Reading a nanobody interface on a bacterial CRM domain

The surface covered by this nanobody lay across a helix and the adjoining strand of a bacterial CRM domain-containing protein. It offered a nonpolar patch of alanines and leucines, bordered by charged and polar side chains.

Target sequence: MPLTGKQRRHLRALGHHLEPVVIVGQAGVTEGVIAAIEQALQDHELIKVKINEGPETRQEAAARIAEGAQAELAQLLGRTALVFKKRKKDSKFEKF

Starting nanobody: EVQLVESGGGLVQPGGSLRLSCAASGRTSSINSMAWYRQAPGKGRELVAGIFIDGSTLYADSVKGRFTISRDNAKNTLYLQMNSLRPEDTAVYYCAAWRFDGSDDGGENYEAHRYWGQGTLVTVSS

Folding the sequences together gives this model.
């Protein structure tokens, strides 16, 4: 079900030094951005998304990312969202 | 905390209609999105439709043109109008929400919280 507090803290620790792999630009959270996020989650399971200035607040953009990619949000810090989606097979997060 | 309670599920014939409701209570002022998901037997939970603060929506391709998501902010209630129902729409339908907890005045973090209702069963069958 949803991430526990312990799981969120663990993901934040792992994510602390990650570099963003997807950028939300001035057009906001588009279908193309969601597709890029979906691919990045399939590749990495835990990613950072940089949310540049755009038509959405950072909270709105984060919500759109989570719903669109059907993913969990572990953190929203500044203009960076830490996004998690466990793979069904070959997951690095088996114990999650 | 946020509590979500779905209602409106039931048995309906193919081609029929149902309207699902989801009442939100608790700390609803910081909800940033609400959505309907569904889970058919033997399948994972999948997004059906979402609605965001600005009123914008998104829909799964399989329901576009047949389902309409809406929200009554005064009543903190989410709706799903389901028309032209098909047997493949049979599933438990779940209401979901994202709420952001925390403050921007420190410049630090929001914690993102995901909430789910208990689900309401929709069966489309002759």
């Amino acid at each position: 079900m949803p991430l526990t507090g312990k799981q969120r803290r663990h993901l934040r620790a792992l994510g602390h030094h990650l570099e963003p792999v997807v950028i939300v630009g001035q057009a906001g959270v588009t279908e193309g951005v969601i597709a890029a996020i979906e691919q990045a989650l399939q590749d990495h399971e835990l990613i950072k998304v940089k949310i540049n200035e755009g038509p959405e607040t950072r909270q709105e953009a984060a919500a759109r990312i989570a719903e669109g990619a059907q993913a969990e949000l572990a953190q929203l810090l500044g203009r960076t969202a830490l996004v998690f989606k466990k793979r069904k097979k070959d997951s690095k997060f088996e114990k999650f | 905390e946020v509590q979500l309670v779905e209602s409106g599920g039931g048995l309906v014939q193919p081609g029929g209609s149902l309207r699902l409701s989801c009442a939100a209570s608790g700390r609803t002022s910081s909800i940033n999105s609400m959505a309907w998901y569904r889970q058919a037997p033997g399948k994972g939970r999948e997004l059906v439709a979402g609605i965001f603060i600005d009123g914008s929506t998104l829909y799964a391709d399989s329901v576009k043109g047949r389902f309409t998501i809406s929200r009554d902010n005064a009543k903190n209630t989410l709706y799903l109008q389901m028309n032209s129902l098909r047997p493949e729409d049979t599933a438990v339908y779940y209401c979901a929400a994202w709420r952001f907890d925390g403050s921007d005045d420190g410049g630090e973090n929001y914690e993102a919280h995901r909430y789910w209702g208990q689900g309401t069963l929709v069966t489309v069958s002759s």

All structures were predicted, and every binding outcome was inferred from them without any measurement. Numbering is sequential along each chain and follows no antibody scheme. Each candidate was made from the best design so far, called the incumbent.

The first candidate changed F to S at position 52 and A to S at position 112, which was predicted to hurt binding badly. In CDR2, F52 had rested against the target's A63, R64 and E67, while A112 in CDR3 met the target's L73. Serine offers little nonpolar surface, but the candidate could not be placed reliably, so its new contacts were unknown.

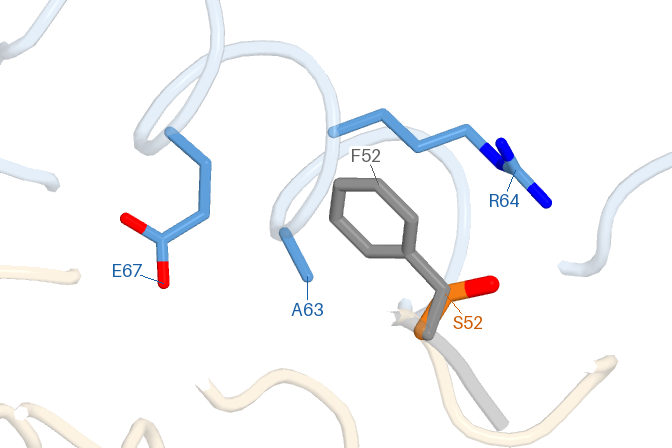
F to S at position 52, overlaid on the earlier pose, with the old side chain gray, the new one orange and target A63, R64 and E67 blue. The close-ups each come from a single predicted structure, whose polar contacts are dashed; the text counts only contacts that most of the models share.

For the candidate with I to R at position 53 and R to N at position 114, predicted binding deteriorated sharply. The binder's I53 had only grazed target E60, whereas its R114 formed a salt bridge with target E67. No dependable pose emerged; losing that charge pair was one plausible cause.

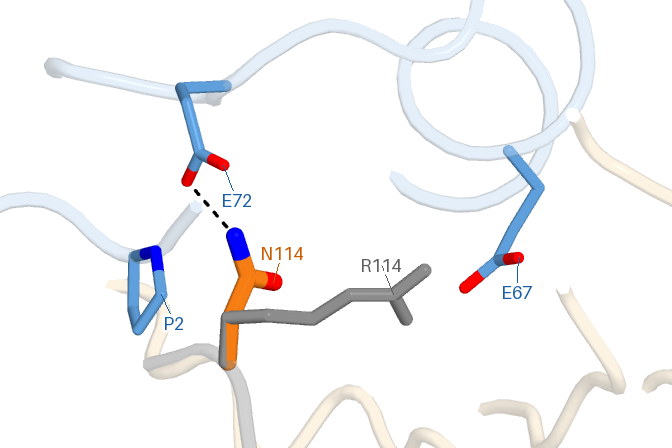
R to N at position 114, with target P2, E67 and E72.

The computed effect of Y to W at position 110 and A to R at position 112 was a large reduction in binding. Y110 had lain against target R58, Q59 and L76, hydrogen bonding to Q59 and pairing backbones with L76. Both replacements were bulkier and may have crowded the strand, although no trustworthy pose was available to show it.

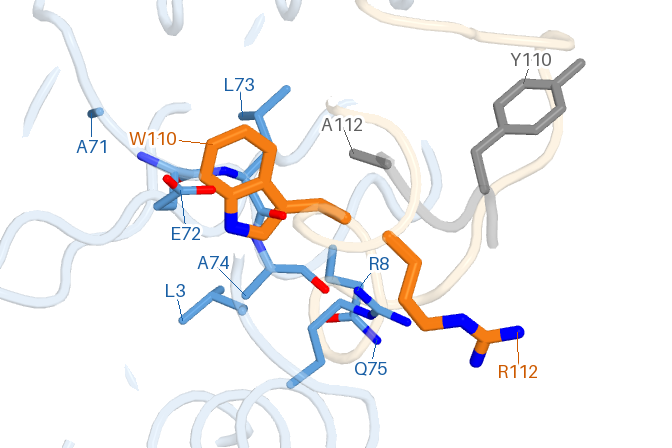
Y to W at position 110 and A to R at position 112, overlaid on the earlier pose, with target L3, R8 and A71 through Q75.

There was reason to expect that F to G at position 100 and H to F at position 113 made binding much weaker. F100 had nestled among target Q59, A62, L73 and L76, while H113 merely brushed target R8. Glycine would presumably leave the phenylalanine's space empty, and the binder's placement became uncertain.

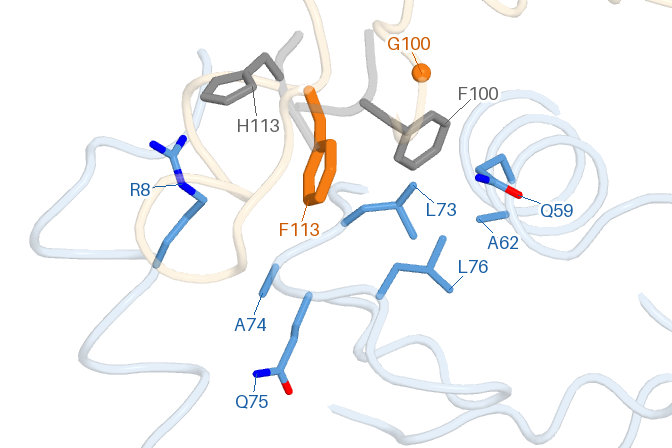
F to G at position 100 and H to F at position 113, with target R8, Q59, A62 and L73 through L76.

The binder bearing W to E at position 98 was predicted to stick far worse than the incumbent. W98 had covered target A66, E67, E72 and L73. No clear pose remained, perhaps because glutamate brought a negative charge to a partly nonpolar site already flanked by acids.

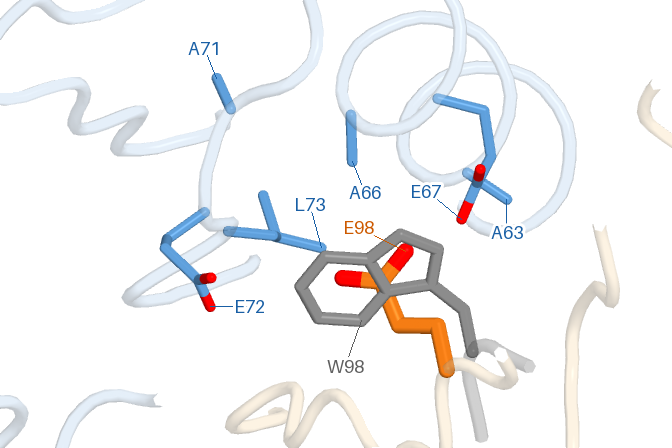
W to E at position 98, with target A63, A66, E67 and A71 through L73.

Next came F to R at position 52 and E to D at position 108. Modelled affinity was greatly lowered, and the binder found no settled position. E108 had only skimmed target L76, L77 and G78, so suspicion fell more on again removing the F52 ring from the helix, though neither mutation was tested alone.

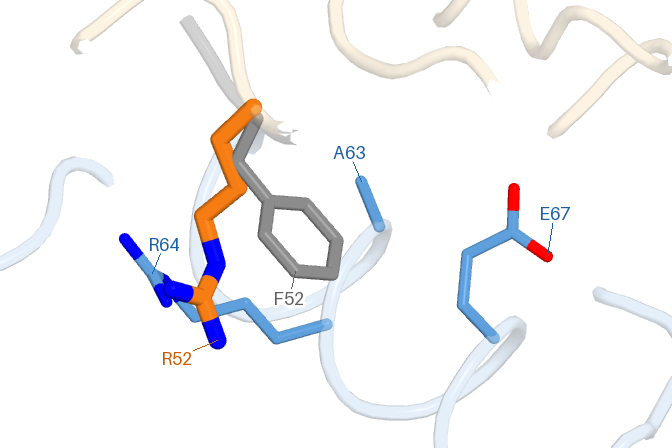
F to R at position 52, overlaid on the earlier pose, with target A63, R64 and E67.

Another candidate combined F to W at position 100 with A to W at position 112, which hurt predicted binding severely. Both original residues had touched target L73. Tryptophans at both positions may have been too much for that space, but no reliable arrangement confirmed it.

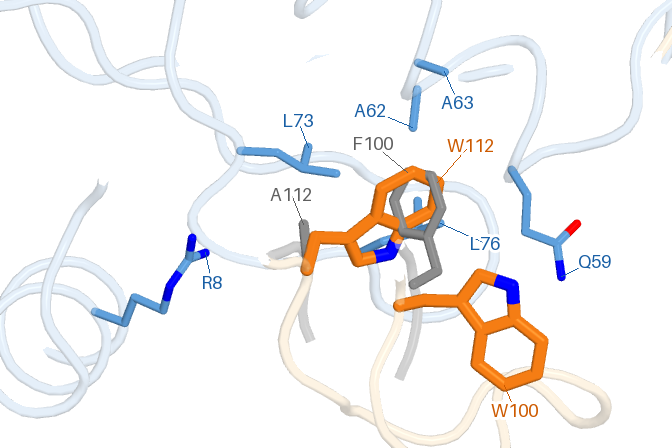
F to W at position 100 and A to W at position 112, with target R8, Q59, A62, A63, L73 and L76.

With A to H at position 35 and D to Q at position 54, binding was expected to deteriorate. H35 leaned on target E67, which alanine had hardly reached, but the binder's S33 and F52 lost their contacts with it. Neutral Q54 gave up the salt bridge from D54 to target R64. New contacts elsewhere, including a hydrogen bond from S56 to target E60, apparently did not compensate.

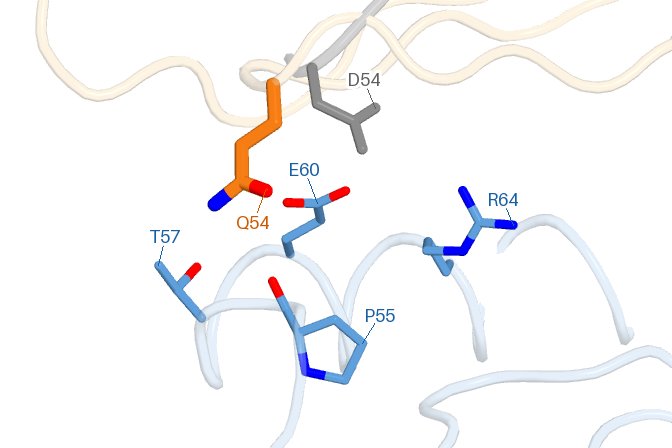
D to Q at position 54, with target P55, T57, E60 and R64.

The effect of W to L at position 98, still judged against the starting design, was an improvement in predicted binding. Leucine traded the broad contacts of tryptophan for contact with target A63, while the binder's R114 gained a salt bridge to target E72 and a hydrogen bond to the backbone of target A71. A smaller side chain may have given R114 room, and unlike glutamate it kept the site nonpolar. This candidate became the incumbent.

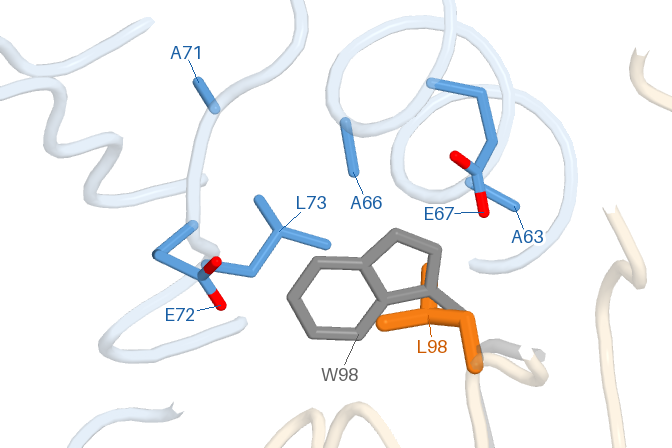
W to L at position 98, with target A63, A66, E67 and A71 through L73.

Changing R to Y at position 114 was expected to make binding much weaker. Arginine had engaged target E67, E72 and the backbone of A71, and the candidate had no convincing pose. Together with the earlier asparagine, this suggested that the acidic patch favored a long, positive side chain.

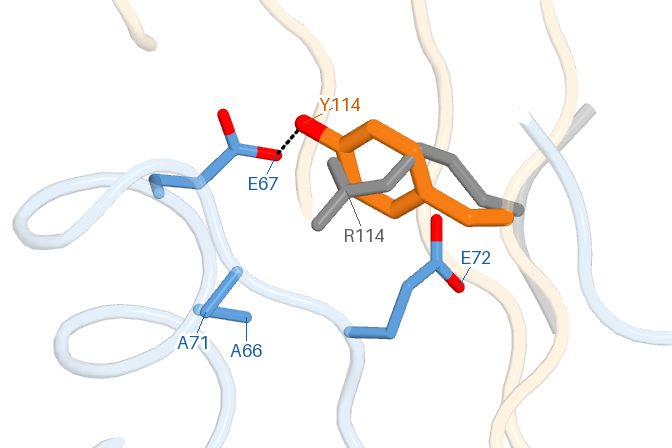
R to Y at position 114, with target A66, E67, A71 and E72.

The binder bearing S to Y at position 103 and A to S at position 112 was predicted to stick better than the incumbent. S103 had made no lasting contact, whereas Y103 lay against target R12 and Q75 and hydrogen bonded to Q75. S112 kept the alanine's contacts and added hydrogen bonding to the backbone of target L73. The credit could not be divided, and both mutations were carried forward. Serine's acceptance here hinted that the first candidate had suffered mainly from losing F52.

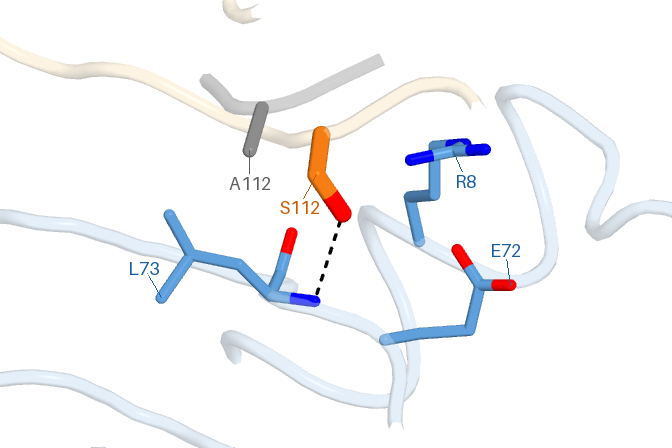
A to S at position 112, with target R8, E72 and L73.

Then came L to G at position 58 and F to W at position 100. Relative to the new incumbent, computed affinity fell steeply, and the pose was unresolved. The binder's L58 had no regular target contact, while F100 fitted among target Q59, A62, A63 and L73. Tryptophan again looked too large, although glycine could also have loosened CDR2.

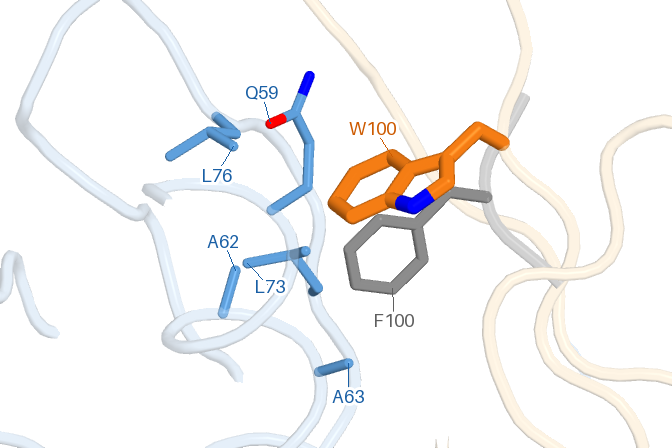
F to W at position 100, with target Q59, A62, A63, L73 and L76.

The following candidate paired A to V at position 35 with L to V at position 58, which was predicted to hurt binding. V35 touched target E67 as alanine had, and V58, like leucine, made no steady contact. The binder's contacts with target Q70 shifted, but nothing clearly explained the decline.

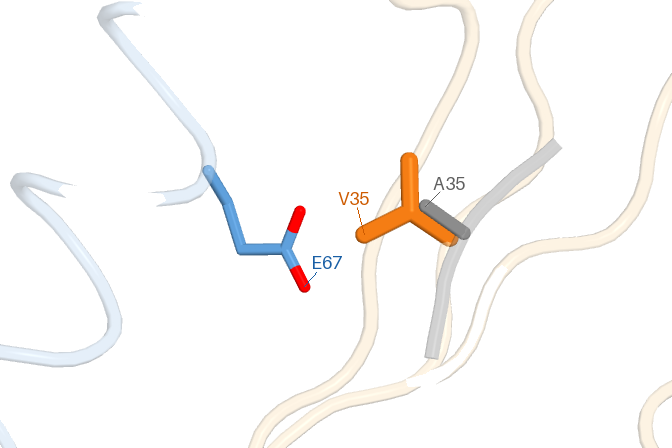
A to V at position 35, with target E67.

For the candidate with Y to D at position 110 and H to K at position 113, modelled binding deteriorated greatly. D110 kept the hydrogen bonds to target Q59 and L76 and formed a salt bridge with target R58, but lost the ring's packing against R58 and Q59. K113 lost the histidine's contact with target R8, possibly through charge repulsion. A new salt bridge was thus no guarantee of a better prediction.

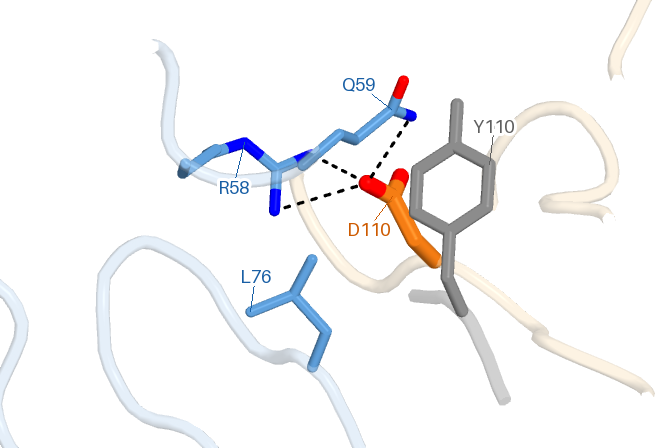
Y to D at position 110, with target R58, Q59 and L76.

The effect of Y to W at position 103 was a reduction in predicted binding. Tryptophan still lay against target R12 and Q75 but lacked the hydrogen bond to Q75. Although the binder's N109 picked up a bond to that glutamine, the result suggested that the tyrosine hydroxyl was useful.

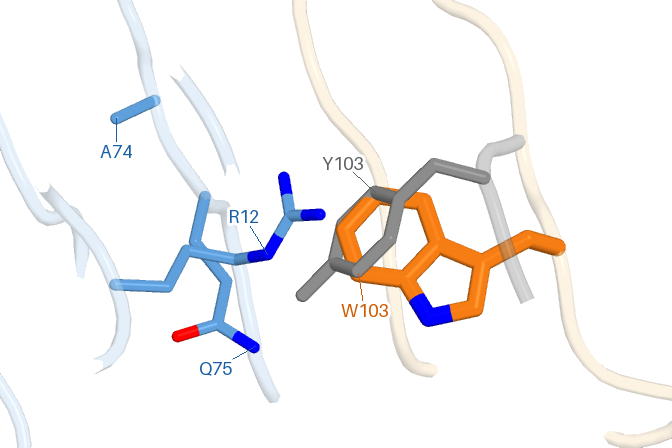
Y to W at position 103, with target R12, A74 and Q75.

There was reason to expect that N to Y at position 32 and F to Y at position 100 made binding far weaker. Y32 settled against target Q59, which asparagine had only brushed. Y100 hydrogen bonded to the target backbone at Q59 and A63 but left A62, and the binder's Y110 lost its hold on Q59. The added hydroxyl may have fitted poorly in a snug site, or the new tyrosines may have displaced Y110.

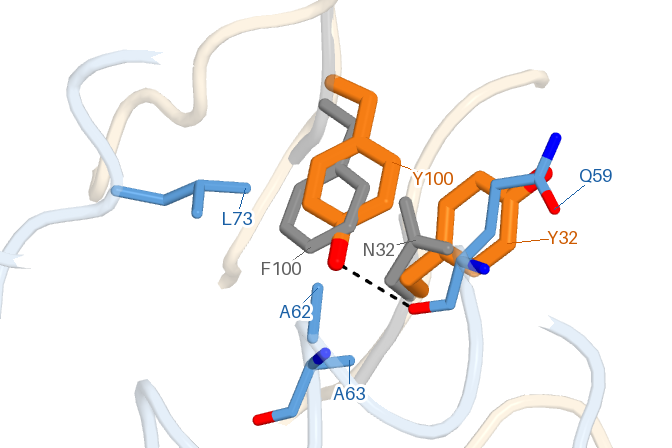
N to Y at position 32 and F to Y at position 100, with target Q59, A62, A63 and L73.

The binder bearing Y to D at position 103 was computed to stick far worse than the incumbent. Aspartate kept none of the contacts with target R12 and Q75, despite carrying a charge opposite to the arginine's. Since tryptophan had cost less, reach and aromatic surface seemed to matter here.

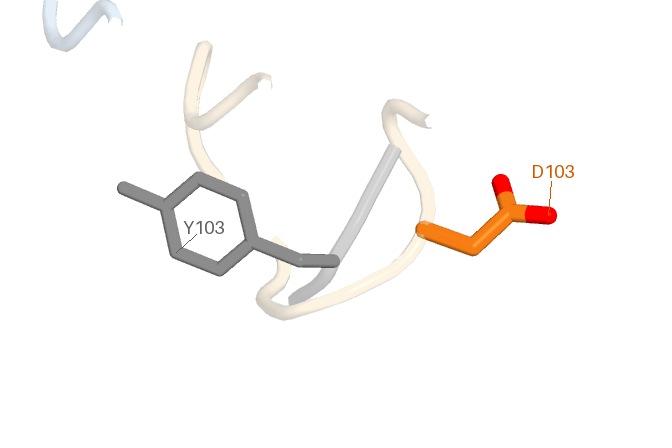
Y to D at position 103, with the earlier binder overlaid on the new pose and no target residue near enough to draw.

A further candidate carried N to E at position 32 and G to S at position 106. Predicted affinity was raised, and both mutations were kept. E32 hydrogen bonded to target Q59 and rested on target A63, both scarcely reached by asparagine, while position 106 had no stable contact before or after. The binder's Y110 lost its hydrogen bond to Q59 and its contact with target R58, and E108 lost its salt bridge to R58. The contacts pointed toward E32, but no candidate isolated it.

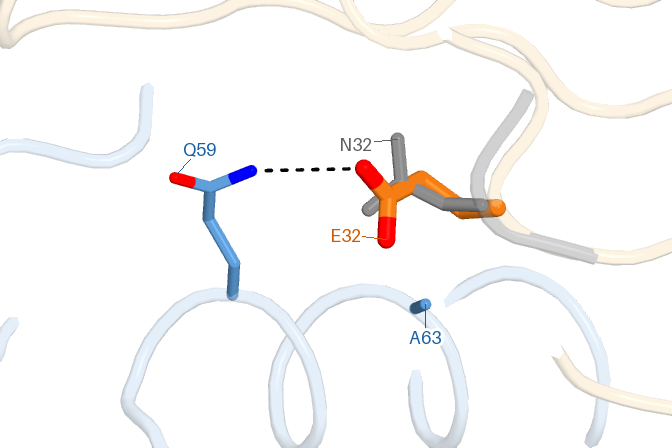
N to E at position 32, with target Q59 and A63.

That candidate was the best overall and ranked far above the start in predicted binding. It differed from the start by E32, L98, Y103, S106 and S112, and its interface was modelled with confidence.

Final nanobody: EVQLVESGGGLVQPGGSLRLSCAASGRTSSIESMAWYRQAPGKGRELVAGIFIDGSTLYADSVKGRFTISRDNAKNTLYLQMNSLRPEDTAVYYCAALRFDGYDDSGENYESHRYWGQGTLVTVSS

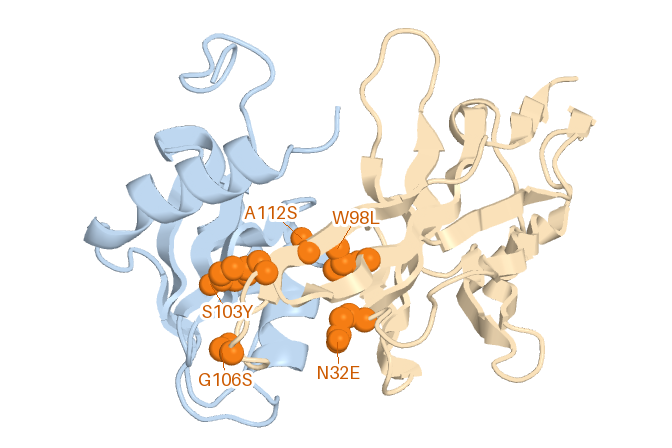
The final complex, with the target pale blue, the binder pale orange and side chains that differ from the start as orange spheres.

Overall, the predictions favored a binder with well-fitted aromatic rings: F52 on the target helix, F100 between helix and strand, Y110 beside target Q59 and L76, and Y103 against target R12 and Q75. They preferred a modest nonpolar residue at binder position 98 and small ones at 35 and 112, with S112 bonding to the strand backbone. Around these they favored complementary polar partners: R114, S33 and Y37 for target E67, D54 for target R64, E111 for target R12 and E32 for target Q59. With the caution that many mutations came in pairs, they argued against replacing the rings with small or charged residues, enlarging F100, placing an acid at position 98 or removing the positive charge at position 114.